Engineer: A histidine sits among lysines and glutamates on one helix of this site. The target is an aminoacyl-tRNA hydrolase from Spartinivicinus, possibly just one domain: MDSPKAYFVIRSDLELNSAKLAVQIGHGTDLIWQHQITDQASFNSWLDPKQGDRRKIVLEVKSLEKLTHLKEKLVNNGFYCYDIVDSGYNFVEANTQTGIVIFPTAVNNNTIKRLRVYK

The starting design is a 73-residue minibinder: GFDADPDMSEERVAENMQMAVNDAVQIIRNKGLPRTEETIREVARAMAVIYFDNVSDDMIDWAAREAAKELAQ

Structure prediction before any mutation:
Amino acid sequence: MDSPKAYFVIRSDLELNSAKLAVQIGHGTDLIWQHQITDQASFNSWLDPKQGDRRKIVLEVKSLEKLTHLKEKLVNNGFYCYDIVDSGYNFVEANTQTGIVIFPTAVNNNTIKRLRVYK
Amino acid sequence: GFDADPDMSEERVAENMQMAVNDAVQIIRNKGLPRTEETIREVARAMAVIYFDNVSDDMIDWAAREAAKELAQ
Repeated sequence: MDSPKAYFVIRSDLELNSAKLAVQIGHGTDLIWQHQITDQASFNSWLDPKQGDRRKIVLEVKSLEKLTHLKEKLVNNGFYCYDIVDSGYNFVEANTQTGIVIFPTAVNNNTIKRLRVYK
Repeated sequence: GFDADPDMSEERVAENMQMAVNDAVQIIRNKGLPRTEETIREVARAMAVIYFDNVSDDMIDWAAREAAKELAQ
């Protein structure tokens, strides 16, 4: 298995600027910590500088529809996915789902590998 | 070939279509969904949408037929 990574899948159709994107990654990171009991071993391994070193990968999808179907497929494959929802008054519509975070994992997955890096 | 996303190679299109087929089969099996033509087509579409910006009826039809073949085994 590879080093554990936290994957963030962010909606590119929202056209978030860099500051808003950074906030979404912050939200997703909070979710990882809030839910560390999901898989304590994977969480600890992700934090360990000799293993995961808090590695984060930021990917994109072009729509909420794609994000929804992606989440359904990944959950069916045993991944733990949490919705990133932003209250968003200043930047996006209130309670907008901007993405998901996939709880730290060392498991390779062909669907995740096909996603584009966020640009 | 399919009229898929314009920047995607034929090889990548074929790989992504097979992934969509495999994903649809897995979903239908794991959730115990009805193996009707309508359900297989809906799930095949949902999985294809993961990999393509543009999903045509021909792509959905092909993925549904391939998924149906696999589910019949």

How do they meet?

Analyst: The binder's first two helices and a following loop lie against a mostly helical surface around that histidine, the target's H69. Every structure and binding effect here is computed, not observed. Each trial makes a replacement in the parent, the best binder so far.

Engineer: Could A46V give the binder a tighter hold on the target?

Analyst: No, the predicted hold is far looser. A46, on the binder's second helix, rests against the target's H69. With valine, no reliable bound arrangement emerges, which suggests there is little room for a larger side chain.

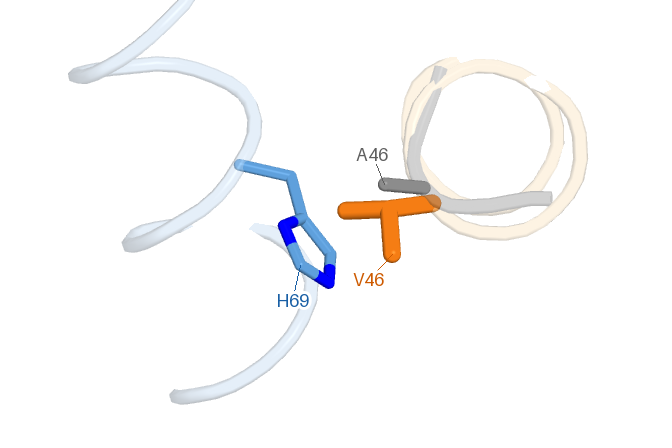
A46V overlaid on the parent's pose near H69, with the old side chain gray, the new one orange and target residues blue. Each close-up shows one of several predicted models, with close polar atoms joined by dashes; a bond that most other predictions lack is treated as absent in the text.

Engineer: Could I50Q cost the binder some of its grip?

Analyst: Yes, the modelled grip loosens sharply. I50, a turn further along, nestles against the target's H69, L70 and K73. The glutamine variant has no convincing placement. A polar amide probably suits this patch of ring and hydrocarbon surfaces poorly.

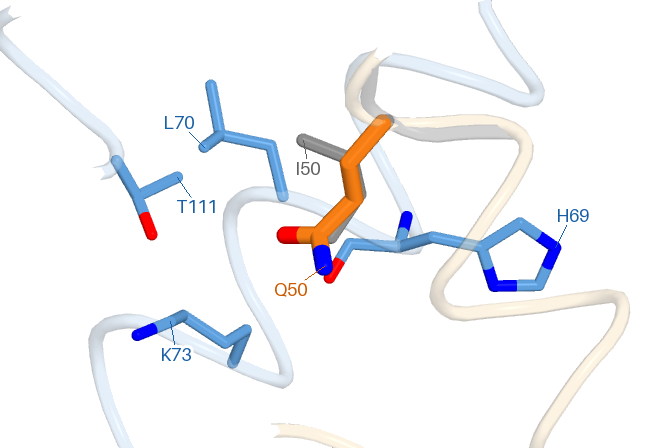
I50Q overlaid on the parent's pose, with the target's H69, L70, K73 and T111.

Engineer: Explain what W62Y does to binding.

Analyst: It leaves predicted binding about the same. This position is on the binder's third helix, and neither aromatic residue makes lasting contact with the target. The parent keeps tryptophan.

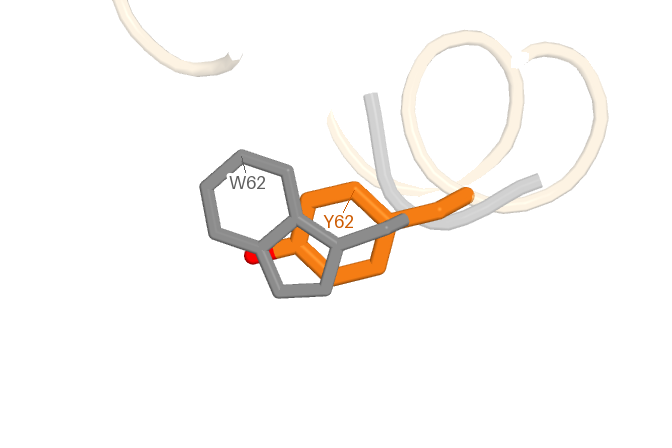
W62Y, with no target residue near enough to draw.

Engineer: Should N16D be avoided?

Analyst: No, it boosts predicted binding. N16, on the binder's first helix, only grazes the target's R114. Aspartate lies against that arginine and forms a salt bridge, so the added negative charge is the likely benefit. The binder's I27 also gains contact with the target's E72. N16D joins the parent.

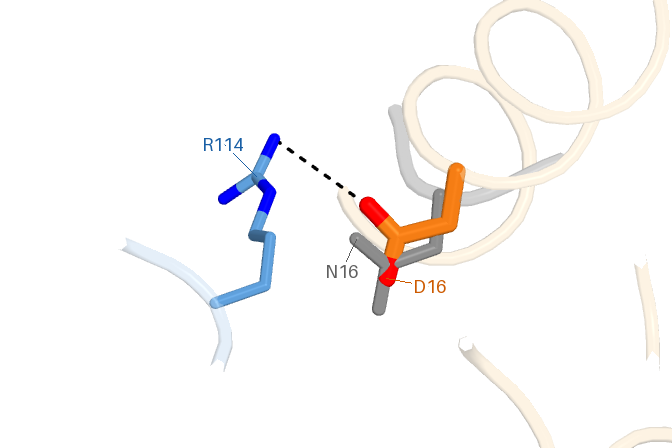
N16D beside the target's R114.

Engineer: Is binding preserved, improved or reduced following Y51L?

Analyst: Reduced, according to the prediction. Y51, at the end of the binder's second helix, leans on the target's T111 and hydrogen-bonds to it. Leucine has no hydroxyl and touches R114 instead, which apparently does not repay the loss of both T111 contacts.

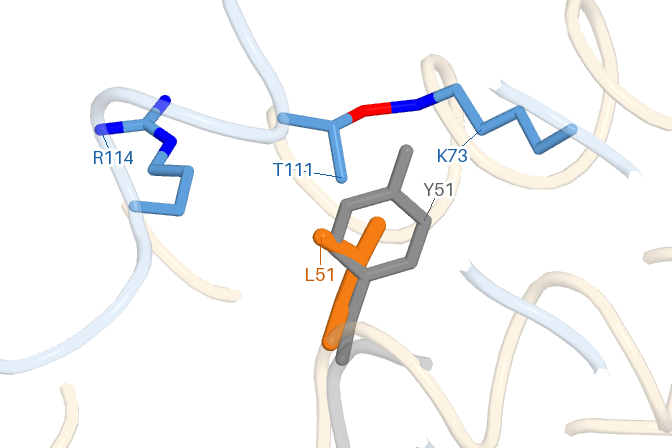
Y51L with the target's K73, T111 and R114.

Engineer: Is Q26Y expected to increase affinity?

Analyst: No, a decrease is expected. Q26, on the binder's first helix, hydrogen-bonds to the target's N77. Tyrosine instead lies against N76 and bonds to its backbone, while the binder's N30 loses its packing there. The ring may be crowding a useful neighbor.

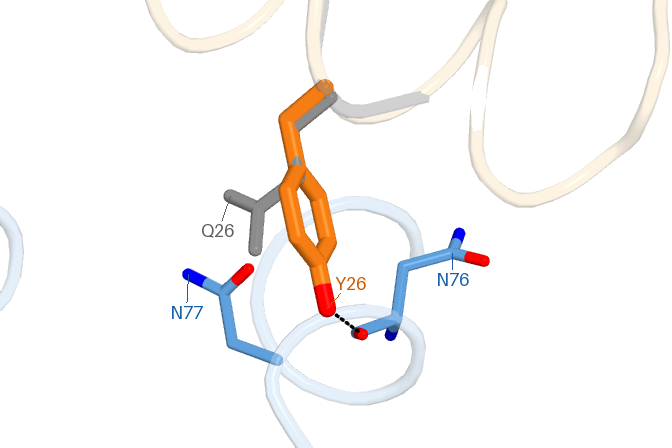
Q26Y with the target's N76 and N77.

Engineer: Could N30L tighten the hold?

Analyst: No, the computed hold is much looser. N30, late in the binder's first helix, both touches and hydrogen-bonds to the target's N76. Leucine keeps the touch but cannot make the bond, probably the main cost. The I27 contact with the target's E72 also goes, and new hydrogen bonds from the binder's R12 and Y51 do not compensate.

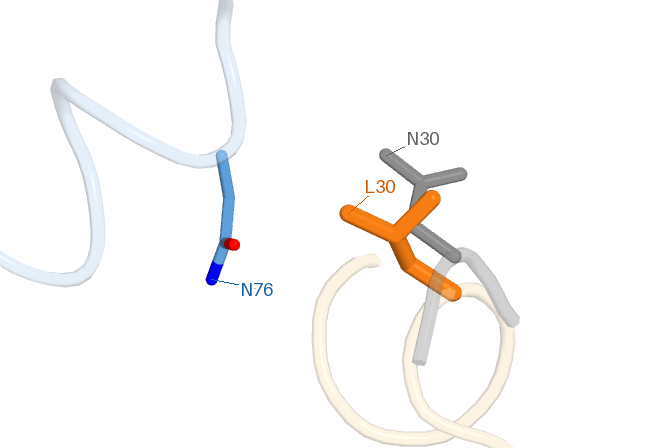
N30L beside the target's N76.

Engineer: Could N30Q cost the binder some grip?

Analyst: Yes, the predicted grip loosens. Glutamine keeps the hydrogen bond to the target's N76 but loses the packing. R12 and Y51 gain the same bonds as before, I27 again leaves E72, and the binder's V49 and F52 lose their backbone bonds to the target's K66. The longer amide may shift the whole binder.

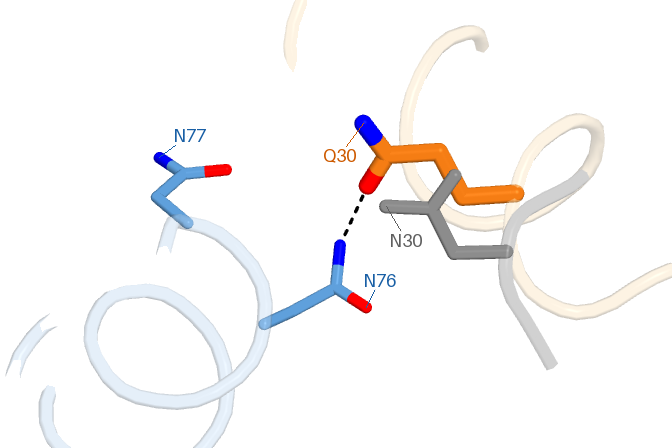
N30Q with the target's N76 and N77.

Engineer: Explain what D53N does to binding.

Analyst: It severely impairs modelled binding. D53, in the loop after the binder's second helix, forms salt bridges with the target's K62 and K66. Asparagine is similar in shape but neutral, and the variant cannot be placed with confidence. The charge appears to matter greatly.

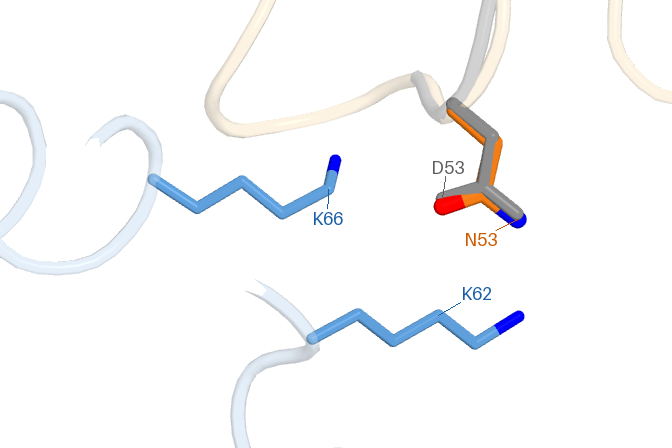
D53N overlaid on the parent's pose, with the target's K62 and K66.

Engineer: Should Q26W be avoided?

Analyst: Yes, predicted binding drops. Tryptophan gives up the bond to the target's N77 and settles against N76, where the binder's N30 loses both its contacts. I27 also leaves E72. The binder's Y51 and D53 gain links to the target's K73 and R116, respectively, but crowding by a large ring again seems to dominate.

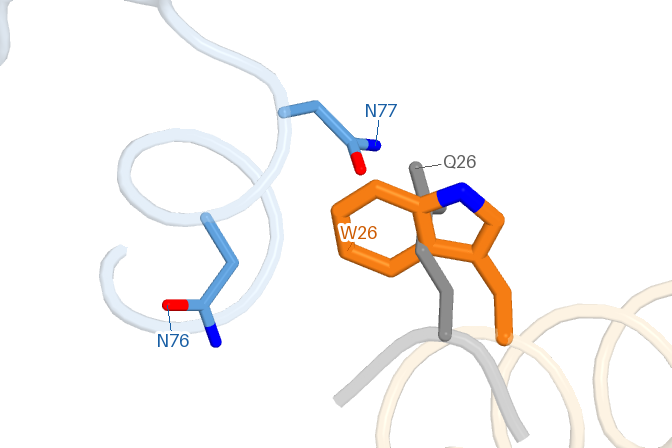
Q26W with the target's N76 and N77.

Engineer: Is binding preserved, improved or reduced following D53A?

Analyst: Greatly reduced in the prediction. Alanine offers no counterpart to the aspartate's salt bridges with the target's K62 and K66, and no dependable complex emerges. That agrees with the asparagine result.

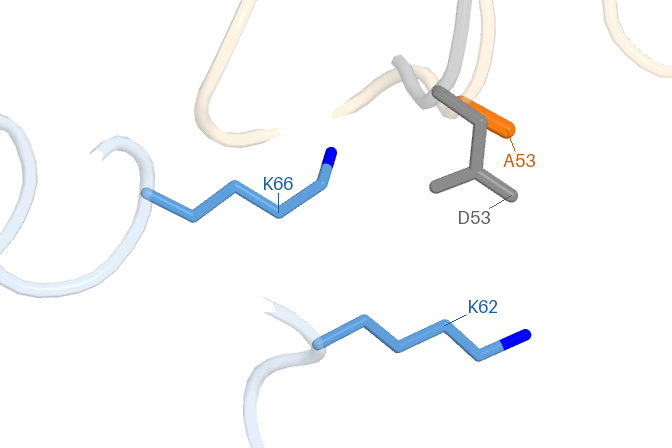
D53A with the target's K62 and K66.

Engineer: Is I50F expected to increase affinity?

Analyst: No, a large decrease is expected. Isoleucine fits against the target's H69, L70 and K73, whereas the phenylalanine variant finds no trustworthy position. Being hydrophobic is evidently not enough, and the ring may be too bulky.

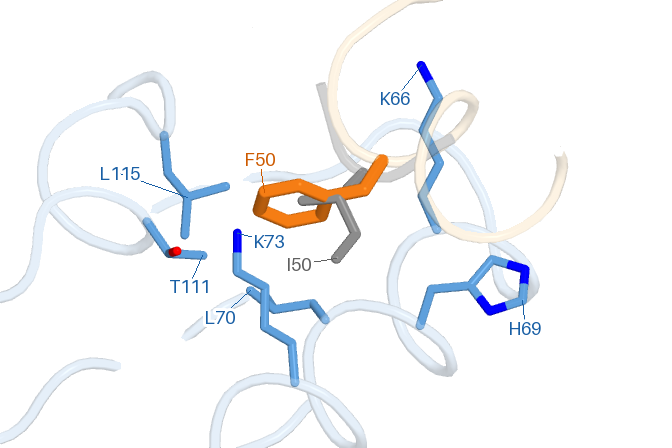
I50F with the target's K66, H69, L70, K73, T111 and L115.

Engineer: Could Q26S give a tighter hold?

Analyst: Yes, the modelled hold is tighter. Serine trades glutamine's hydrogen bond with the target's N77 for one with N76. Unlike the aromatic replacements, it reaches N76 without costing the binder's N30 any contact, plausibly because it is small. The parent now carries N16D+Q26S.

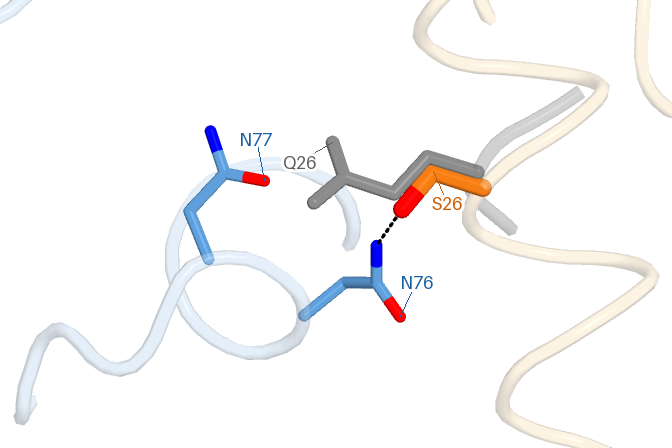
Q26S with the target's N76 and N77.

Engineer: Could D53E cost some grip?

Analyst: Yes, the computed grip loosens greatly. Glutamate keeps the packing and salt bridge with the target's K62 but loses the bridge to K66. Charge alone seems insufficient: aspartate's shorter reach probably lets it serve both lysines.

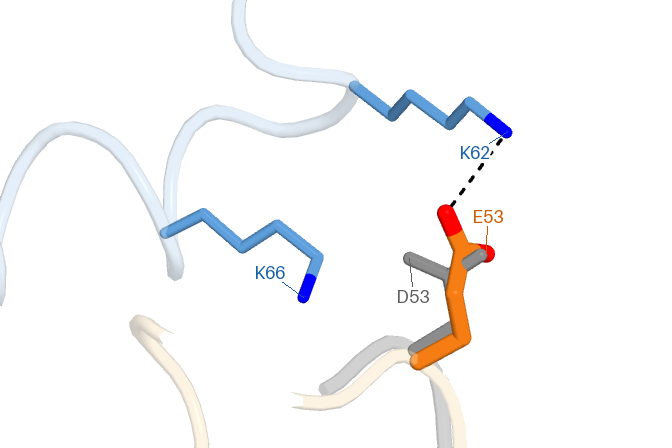
D53E with the target's K62 and K66.

Engineer: Explain what A46L does to binding.

Analyst: It badly impairs predicted binding. Where alanine sits against the target's H69, leucine leaves the binder without a credible placement. Together with valine, this points to a close approach that leaves space for little more than a methyl group.

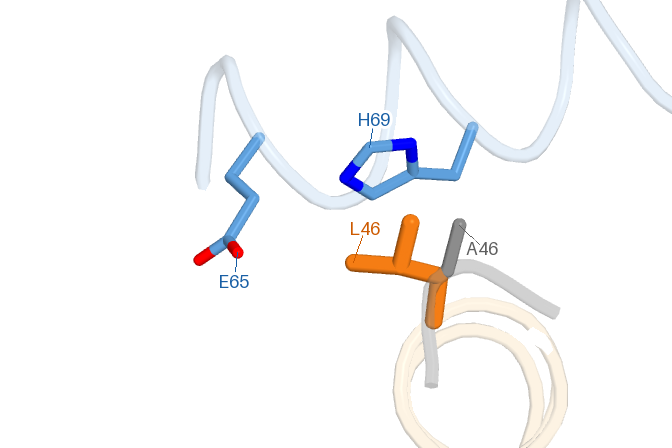
A46L with the target's E65 and H69.

Engineer: Should I50L be avoided?

Analyst: Yes, predicted binding drops steeply. Leucine still touches the target's L70 and K73 but misses H69. The binder's R12 and E15 lose their contacts with the target's R114, and M47 loses K73, although Y51 gains a hydrogen bond to that lysine. The two residues are isomers, so isoleucine's branching pattern probably matters for seating the helix.

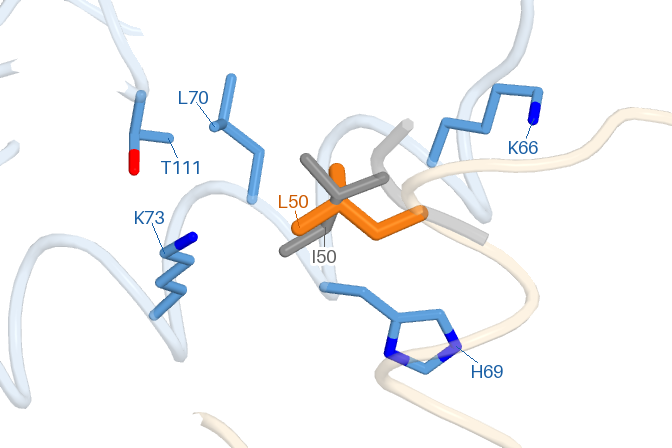
I50L with the target's K66, H69, L70, K73 and T111.

Engineer: Is binding preserved, improved or reduced following K31S?

Analyst: Strongly reduced, as modelled. K31, at the end of the binder's first helix, forms a salt bridge with the target's E72. Serine, short and uncharged, makes no persistent contact, and I27 loses E72 too. The bridge may pin down this end of the helix.

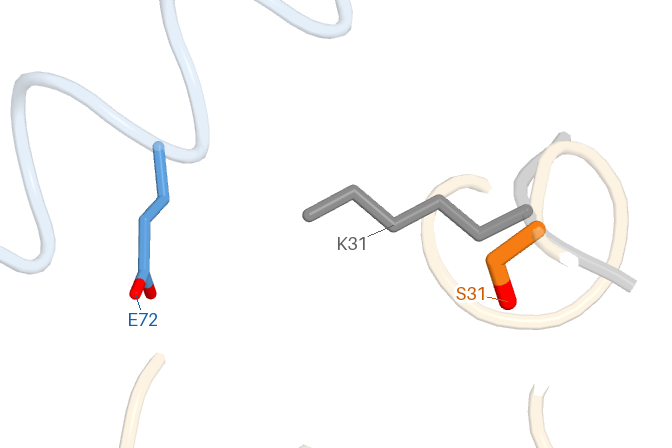
K31S near the target's E72.

Engineer: Is I27L expected to increase affinity?

Analyst: Yes, an increase is expected. On the binder's first helix, isoleucine and leucine both lie against the target's E72 and N76, so the contacts do not explain the gain. Leucine's greater preference for helices is one possibility. I27L is kept.

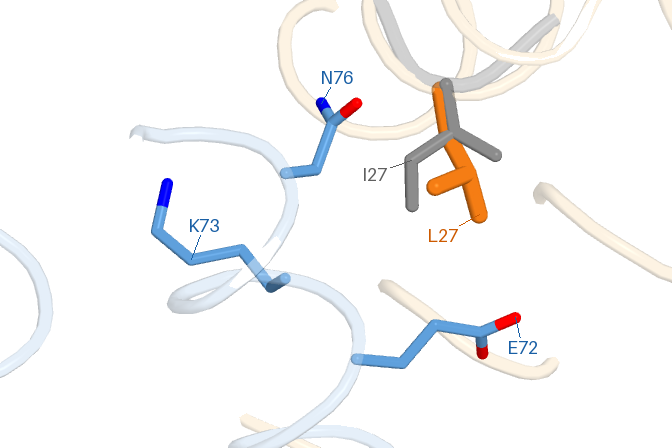
I27L with the target's E72, K73 and N76.

Engineer: Which design comes out best overall?

Analyst: N16D+Q26S+I27L, with a confidently modelled interface and far better predicted binding than the start: GFDADPDMSEERVAEDMQMAVNDAVSLIRNKGLPRTEETIREVARAMAVIYFDNVSDDMIDWAAREAAKELAQ

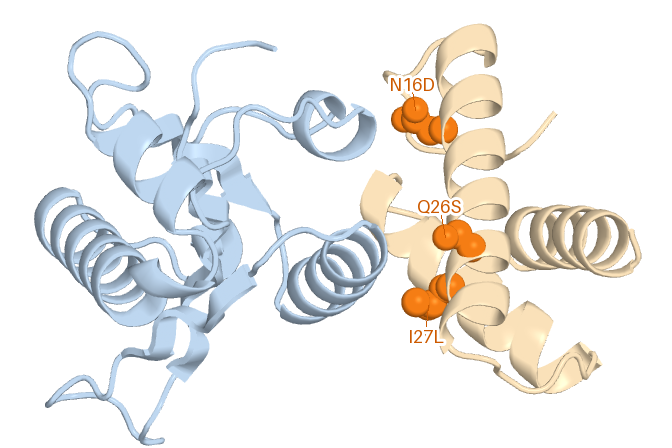
The final complex, with the target pale blue, the binder pale orange and side chains differing from the start as orange spheres.

Engineer: What does this target want from a binder?

Analyst: At the center, the predictions favor a close fit: little A46 against the target's H69, and I50 against H69, L70 and K73. Around that, they favor matched charges: the binder's D53 between the target's K62 and K66, K31 opposite E72, and D16 opposite R114.

Near the target's N76, they prefer short polar side chains, the binder's S26 and N30, with leucine at 27. The binder's Y51 supplies both packing and a hydrogen bond to T111. The binder's E15, M19, D23, R45, M47 and V49 also make contacts, but no trial tests them.

The predictions argue against extra bulk at binder position 46, large rings at 26 or 50, and removing the charge at 31 or 53 or the hydrogen bond at 30 or 51. Even conservative replacements such as I50L, D53E and N30Q lose predicted binding, so this site appears to want the right length and shape as well as the right chemistry.